The target is a bacterial GIY-YIG nuclease family protein.

Target sequence: MPRKYSFYVYILANSTYTVFYTGVTNDLDKRIWQHKRKESKFTSKYNCDILLYYEHFTYIQNAIAREKQLKKWKREWKIQLIKTMNPEMIDLAKDWYKDAL

Starting antibody Fv, with VH and VL each numbered sequentially: VH: QVQLVESGGGVVRPGRSLRLSCAASGFSIKLYSMNWVRQAPGKGLEWVAYIQDLPGRTYYRDSVKGRFTISRDDSKNTLYLQMNSLRTEDTAVYYCARTISGEDTPNGVKAGMDVWGLGTTVTVSS VL: DIVMTQSPLSLSVTPGEPASISCRSSQSLEIKGLPNFLDWYLQKPGHSPQLLIYLGSNRFSGVPDRFSGSGSGTEYTLKISRVEAEDVGVYYCMQSYQPRRTFGQGTKLEIK

Backbone model:
Amino acid sequence: MPRKYSFYVYILANSTYTVFYTGVTNDLDKRIWQHKRKESKFTSKYNCDILLYYEHFTYIQNAIAREKQLKKWKREWKIQLIKTMNPEMIDLAKDWYKDAL
Amino acid sequence: QVQLVESGGGVVRPGRSLRLSCAASGFSIKLYSMNWVRQAPGKGLEWVAYIQDLPGRTYYRDSVKGRFTISRDDSKNTLYLQMNSLRTEDTAVYYCARTISGEDTPNGVKAGMDVWGLGTTVTVSS
Amino acid sequence: DIVMTQSPLSLSVTPGEPASISCRSSQSLEIKGLPNFLDWYLQKPGHSPQLLIYLGSNRFSGVPDRFSGSGSGTEYTLKISRVEAEDVGVYYCMQSYQPRRTFGQGTKLEIK
Repeated sequence: MPRKYSFYVYILANSTYTVFYTGVTNDLDKRIWQHKRKESKFTSKYNCDILLYYEHFTYIQNAIAREKQLKKWKREWKIQLIKTMNPEMIDLAKDWYKDAL
Repeated sequence: QVQLVESGGGVVRPGRSLRLSCAASGFSIKLYSMNWVRQAPGKGLEWVAYIQDLPGRTYYRDSVKGRFTISRDDSKNTLYLQMNSLRTEDTAVYYCARTISGEDTPNGVKAGMDVWGLGTTVTVSS
Repeated sequence: DIVMTQSPLSLSVTPGEPASISCRSSQSLEIKGLPNFLDWYLQKPGHSPQLLIYLGSNRFSGVPDRFSGSGSGTEYTLKISRVEAEDVGVYYCMQSYQPRRTFGQGTKLEIK
């Protein structure tokens, strides 16, 4: 049986890649849509809606611990980590919502 | 019992297409990044393709890019490899393999293929 | 692509003796503060590959403790402290530093 719960830790950037945001959610698709619609206080202030990186977890405590760890990391360490998944540093979600039109 | 079972291999002529399937049981592929790895007769392992556990990102070795397409149907718990314009050098046993979950690695990073199928044989010959 | 070069390509070992397999990458597999992005696999004759070591030195579940991985930068080593008959097969290193993974060419281990 597939597991019932999914949690994601993710990293966003603004369009100039000068601001990074680390978050955790139980529904990554919905959460990224909210960021792109500017429904989050921090990411709407800095226009952070480019999805650079994500990690999946089945236990919330592990996801929360990872989010706290990544929030403490230097920018250079986050960039190196991002490049293991996304070497071109592109918006991983750029095509997620085109079918909604 | 976590298991991957490949199917769809066969003998085809160059220029033809095949679609490989990899059925997973004992876990949900939705939660994992998945791979195809091949091995030509008497040769070593060669990574072919990778698909992330979320929609969007796929990666291919250069020699198959544009000809092969990796895809997943999470509702059927199945990974696919569509192989078009097949060449004799594509002859191999094809394995599907699961990337280890970040929860089972140090620092939450994904690496290593912890579950492998038994393989399915593709022979491309004239 | 990151080129992975194994040495030796073939190894013949007396049972009970140690064995060592080297893997060299064309660029560093290190990211500061993270484990090294290098895995080791064994393919026994007639079988699918199996994971031995992941992220440099982490022994996968069920792998005997006579197997160990080490290394840094561009140079990595798999060691078997005492080779047993069941260890026969082909050993591969693989880098996971890039999404486009690459394997070494393999090292065949045989018993003398």

All structures and binding effects described here come from computation, not measurement.

## Candidate 1

The changes are VH E103A and T105I, in CDR-H3. VH E103 rests on target F57 and T58 and hydrogen-bonds to T58 and Y59, while VH T105 has no stable contact.

The pair is predicted to be advantageous and becomes the incumbent, the design to beat. Alanine keeps only the T58 packing, and isoleucine finds no partner. Elsewhere, VH D53 gains packing on target Y54, and VH R57 forms a salt bridge with target E88, which may outweigh the lost bonds.

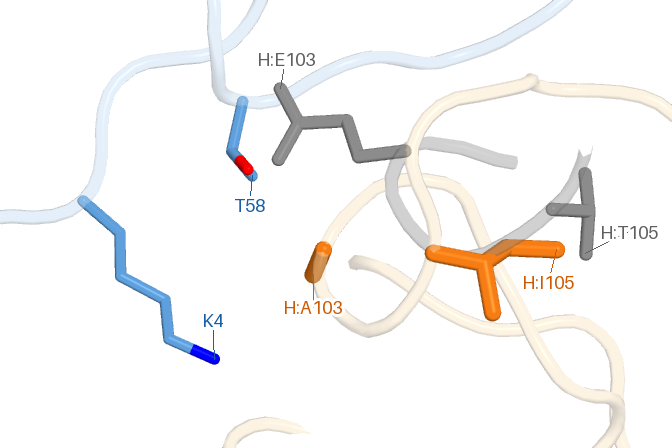
VH E103A and T105I near target K4 and T58, with the old binder overlaid on the new pose (old side chains gray, new orange, target blue). Each close-up shows one of several predicted models, with close polar atoms joined by dashes; a bond that most other predictions lack is treated as absent in the text.

## Candidate 2

VL P99V replaces a CDR-L3 proline lying against target T84, M85 and P87. It scores below the incumbent. Valine reaches M85 and P87 but loses T84, suggesting that the rigid ring fits this patch better.

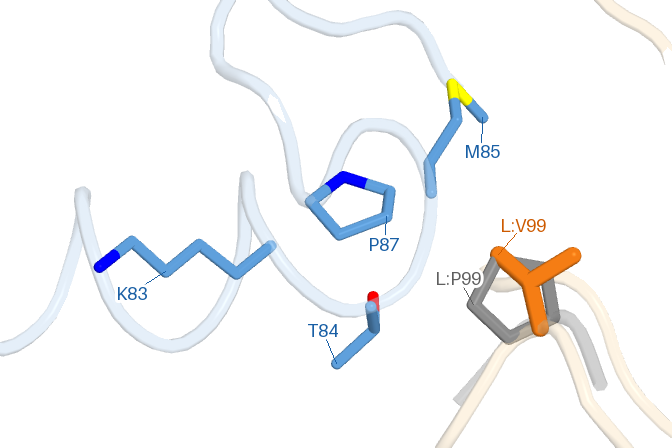
VL P99V beside target T84, M85 and P87.

## Candidate 3

VH G102E and G108A give side chains to two CDR-H3 glycines. The first grazes target H56, and the second E55, H56 and F57.

The pair is predicted to be severely damaging, and no reliable binding arrangement emerges. The loop may need glycine's small size or flexibility at one or both sites.

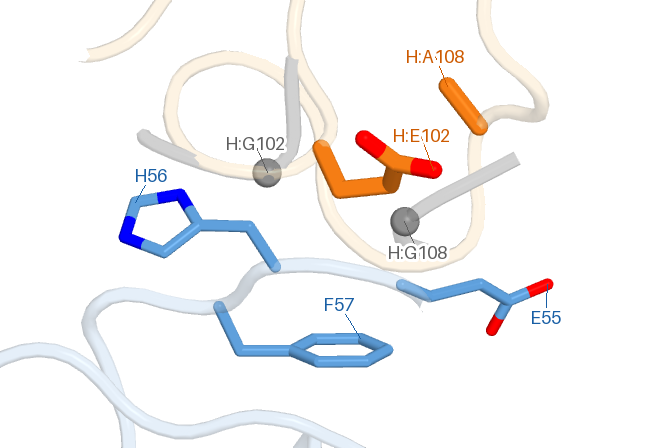
VH G102E and G108A beside target E55, H56 and F57.

## Candidate 4

VH D53R comes with VL Q98Y. The CDR-H2 aspartate packs against and hydrogen-bonds to target Y54, while the CDR-L3 glutamine only brushes target T84.

This candidate scores far below the incumbent and cannot be placed with confidence. A long cation may be a poor substitute for a short hydrogen-bond acceptor, though the VL change could also contribute.

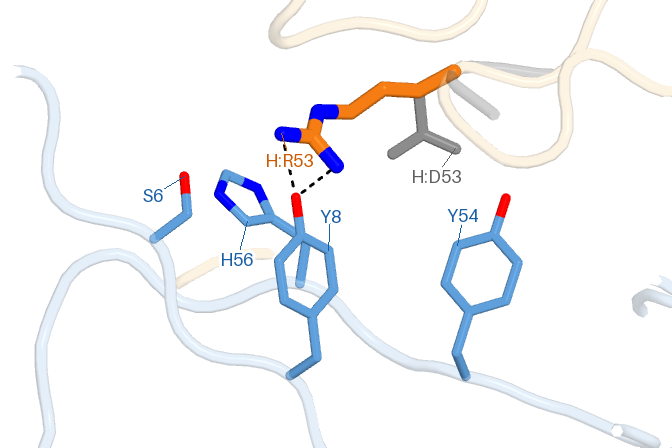
VH D53R near target Y8, Y54 and H56.

## Candidate 5

VH G108H and V109D alter neighbors in CDR-H3. The glycine lightly touches target E55, H56 and F57, and the valine skims Y53, E55, R66 and L81.

The combination is predicted to be damaging, and its binding geometry is uncertain. Crowding by histidine, or repulsion between aspartate and target E55, could be responsible.

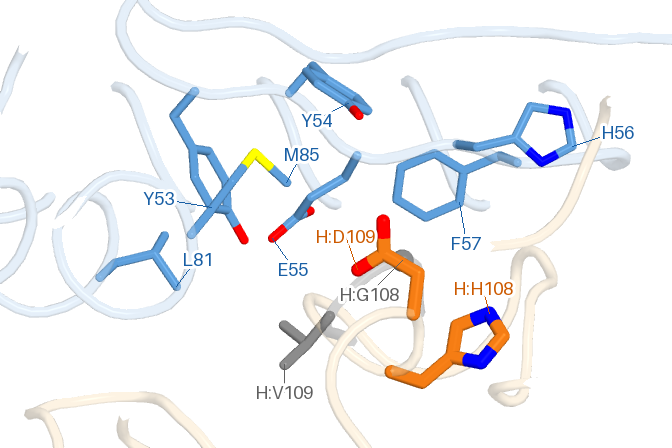
VH G108H and V109D overlaid on the earlier pose, near target E55, H56 and F57.

## Candidate 6

VH D53I and A103Y replace the aspartate bonded to target Y54 and the alanine resting on target T58.

The result falls far below the incumbent, with no dependable model of the complex. Isoleucine cannot make the aspartate's hydrogen bond and tyrosine needs much more room than alanine, so either may be at fault.

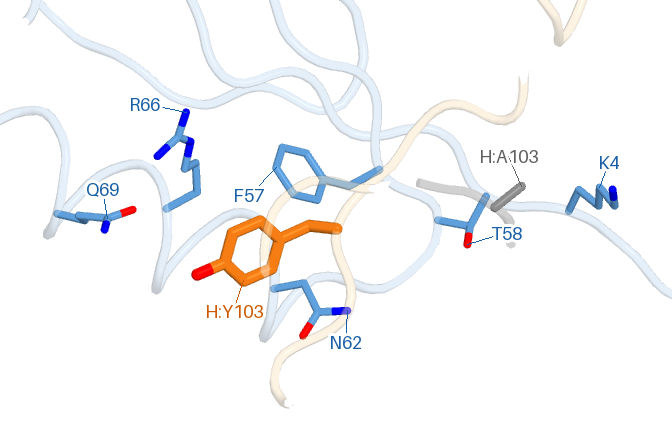
VH A103Y overlaid on the earlier pose, near target F57, T58 and N62.

## Candidate 7

VH P55S is paired with VL L34N. The CDR-H2 proline makes only glancing contact with target L92 and W96, and the CDR-L1 leucine leans on target W73.

The pair scores far above the incumbent, and both changes are carried forward. Serine packs against target L92, and its backbone bonds to Y54. Asparagine keeps W73 and adds a hydrogen bond to R66. VH Y59 trades its bond to the target M85 backbone for one to E88, and the VL G33 backbone bonds to target Q69. A freer backbone and a polar partner for R66 probably help, though their shares cannot be separated.

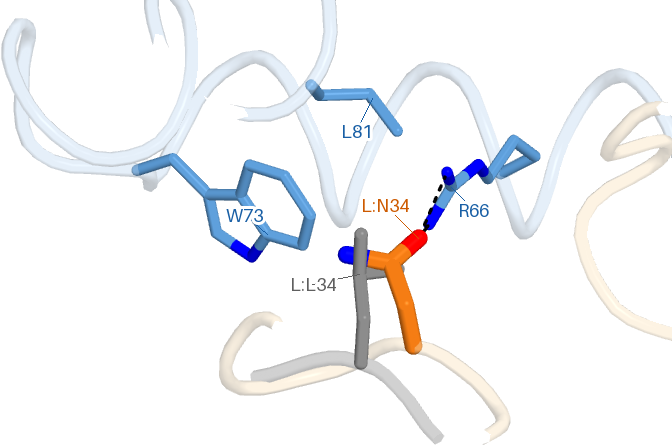
VL L34N among target R66, W73 and L81.

## Candidate 8

VH L54I and Y59I both lie in CDR-H2. The leucine nestles against target Y8, Y54 and W96, with backbone bonds to the last two. The tyrosine covers target P87 and E88 and hydrogen-bonds to E88.

Predicted damage is large. VH I54 keeps the packing but loses the W96 bond, perhaps because it branches nearer the backbone. VH I59, lacking ring and hydroxyl, holds no lasting contact.

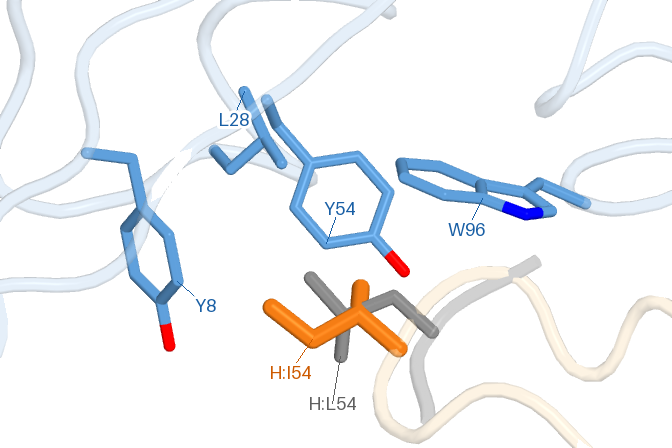
VH L54I against target Y8, L28, Y54 and W96.

## Candidate 9

VH D53L and L54Y alter the aspartate bonded to target Y54 and the leucine among target Y8, Y54 and W96.

They score far below the incumbent. The new tyrosine extends to target L28 and D29 but loses the backbone bond to W96, and the new leucine bonds to target Y54 only through its backbone. VH Y59 also loses its bond to target E88. Extra bulk may displace the loop.

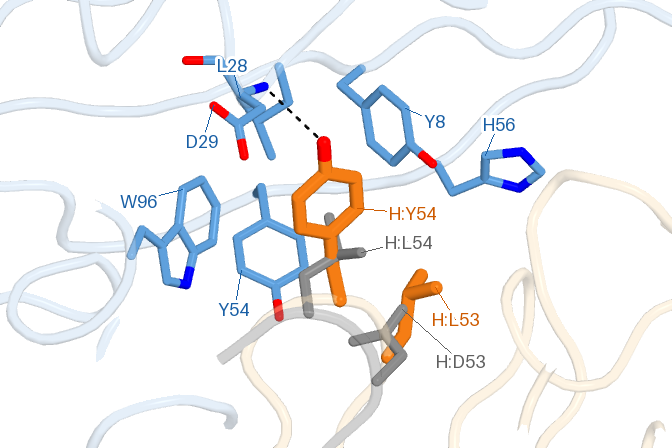
VH D53L and L54Y near target Y8, D29, Y54 and W96.

## Candidate 10

VH G102Y and VL N34Y introduce two tyrosines. The glycine's backbone bonds to target T58, while the asparagine bonds to target R66 and touches W73.

This is predicted to be highly damaging. VH Y102 lies on target H56 and T58 without the backbone bond. VL Y34 still bonds to R66 but leaves W73 for L81, and VL G33 loses target Q69. The rings may prevent the backbones from approaching closely.

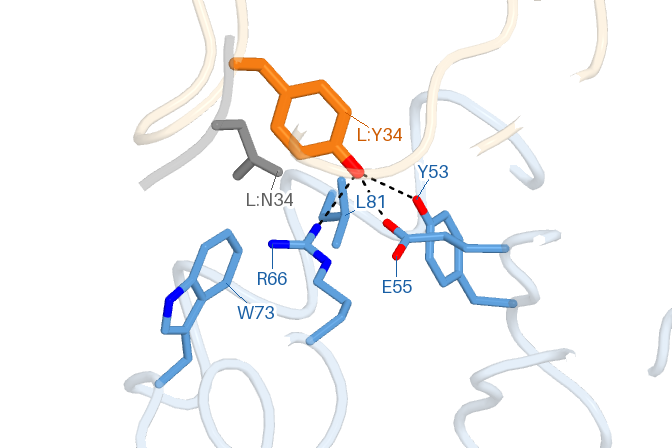
VL N34Y near target R66, W73 and L81.

## Candidate 11

VH L54W and K110L change the leucine among target Y8, Y54 and W96 and a CDR-H3 lysine lying on target M85.

The candidate lands far below the incumbent. Tryptophan bonds to target Y8 and reaches L28 and D29, but gives up the backbone bond to Y54. VH L110 loses M85. A wider footprint apparently fails to repay these losses.

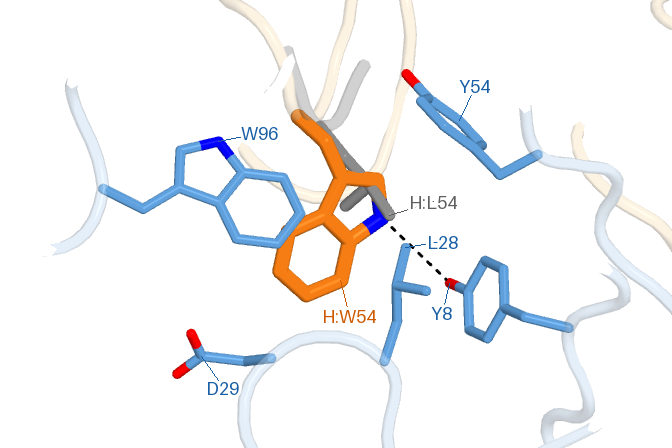
VH L54W among target Y8, L28, D29, Y54 and W96.

## Candidate 12

In CDR-H3, VH D104E accompanies N107P. The aspartate hydrogen-bonds to target N62 and the backbone of T58 and Y59, and the asparagine rests against target R66.

Heavy damage is predicted, and no trustworthy pose results. Glutamate may be too long for those bonds, or proline may distort the loop.

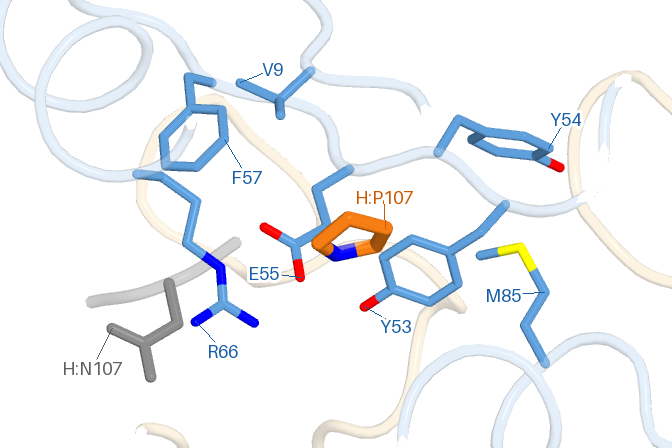
VH N107P overlaid on the earlier pose, near target E55, F57 and R66.

## Candidate 13

VH N107Y alone replaces that asparagine beside target R66. It is predicted to be advantageous and joins the incumbent.

Tyrosine still packs against R66, and three backbone hydrogen bonds appear: VH I105 to target N62, VH G108 to target E55, and VL G33 to target R66. An aromatic face suits arginine's flat charged group and may steady the surrounding loops.

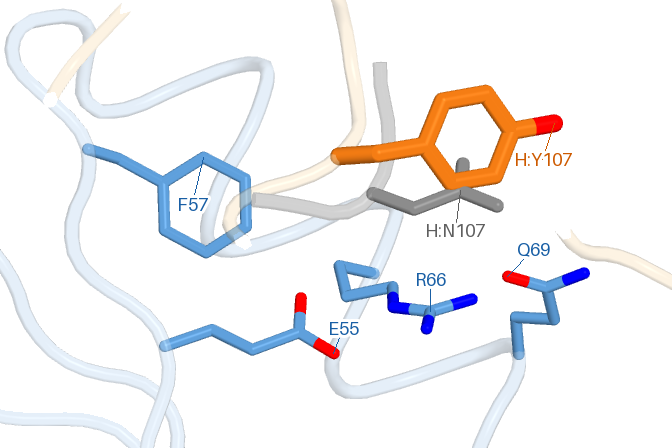
VH N107Y beside target E55, F57, R66 and Q69.

## Candidate 14

VH G108Y and K110I replace the glycine now bonded to target E55 and the lysine on target M85.

The pair scores far below the incumbent. Tyrosine meets R66 but loses the E55 bond, and isoleucine loses M85. Backbone bonds to target T58, N62 and R66 also vanish, suggesting a disturbance that spreads beyond the changed sites.

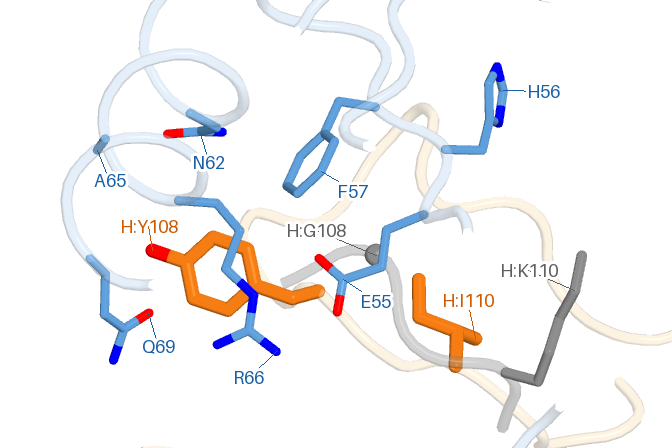
VH G108Y and K110I with target E55, N62 and R66.

## Candidate 15

VH L31D is combined with VL K32A. The CDR-H1 leucine has no consistent contact in the incumbent, and the CDR-L1 lysine just grazes target W73.

This candidate scores above the incumbent and replaces it. The aspartate stays unengaged, while alanine settles on target W77. VL I31 gains target W73 and W77, and VL Y97 gains target T84, although VL G33 loses its R66 bond. Trimming the lysine may let CDR-L1 approach the tryptophans, but the VH change could also matter.

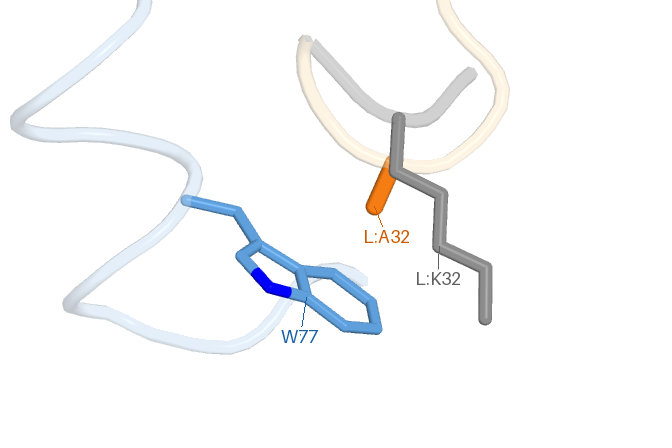
VL K32A beside target W77.

## Candidate 16

VH Y59H and G102R alter the tyrosine that touches target P87 and bonds to E88, and the glycine whose backbone bonds to target T58.

The changes are predicted to be damaging. Histidine keeps P87 but seems too short to bond with E88. Arginine merely brushes H56 and T58, without the backbone bond, and VL P99 loses target M85.

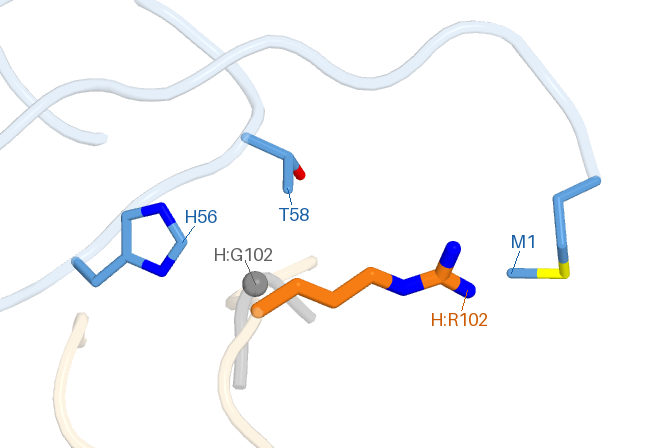
VH G102R near target M1, H56 and T58.

## Candidate 17

VH Y107P removes the aromatic ring lying on target R66. It scores far below the incumbent.

The modelled antibody adopts a different pose, with proline against target Y8, L28, Y54 and W96, the patch where CDR-H2 sat. Proline's constrained backbone probably disfavors the loop shape needed beside R66.

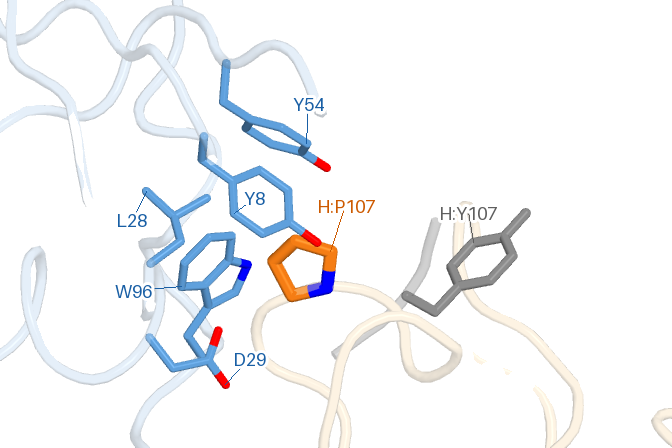
VH Y107P near target Y8, L28, Y54 and W96, with the old binder overlaid on the new pose.

## Candidate 18

VH V109E puts an acid in place of the valine resting on target E55. The change is predicted to be damaging.

Glutamate contacts target M85 instead, and backbone bonds to T58 and Q69 are lost, despite new bonds from VH S101 and D104. Repulsion from E55 is a plausible cause, consistent with the earlier pair containing VH V109D.

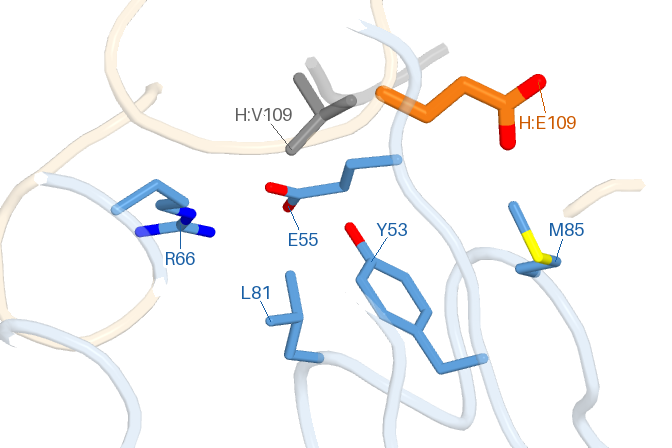
VH V109E near target E55, R66 and M85.

## What the predictions favor

Candidate 15 is the best of the series and scores far above the start. It carries VH L31D, P55S, E103A, T105I and N107Y, with VL K32A and L34N.

Its sequence: VH: QVQLVESGGGVVRPGRSLRLSCAASGFSIKDYSMNWVRQAPGKGLEWVAYIQDLSGRTYYRDSVKGRFTISRDDSKNTLYLQMNSLRTEDTAVYYCARTISGADIPYGVKAGMDVWGLGTTVTVSS VL: DIVMTQSPLSLSVTPGEPASISCRSSQSLEIAGNPNFLDWYLQKPGHSPQLLIYLGSNRFSGVPDRFSGSGSGTEYTLKISRVEAEDVGVYYCMQSYQPRRTFGQGTKLEIK

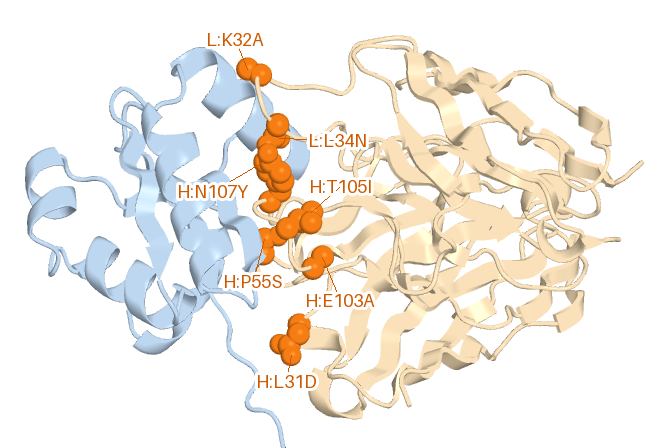
The final complex, with the target pale blue, the binder pale orange and side chains that differ from the start as orange spheres.

In CDR-H2, the predictions favor aspartate at VH 53 for target Y54, leucine at VH 54 for the aromatic patch of Y8, Y54 and W96, and serine at VH 55. VH R57 and Y59 supply a positive charge and a hydroxyl for target E88.

In CDR-H3, they favor glycines at VH 102 and 108, whose backbones bond to target T58 and E55, along with VH D104 by target N62, uncharged VH V109 by E55, and VH K110 on M85. Tyrosine at VH 107, against target R66, is the only gain traced to a single change.

In VL, they favor nonpolar I31 and small A32 at the target's tryptophans, polar N34 toward target R66, and P99 on target T84, M85 and P87.

They disfavor proline at VH 107, an acid at VH 109 and valine at VL 99. On the weaker evidence of paired changes, they also disfavor large rings at VH 54, side chains at either glycine, and extra packing bought at the cost of backbone hydrogen bonds.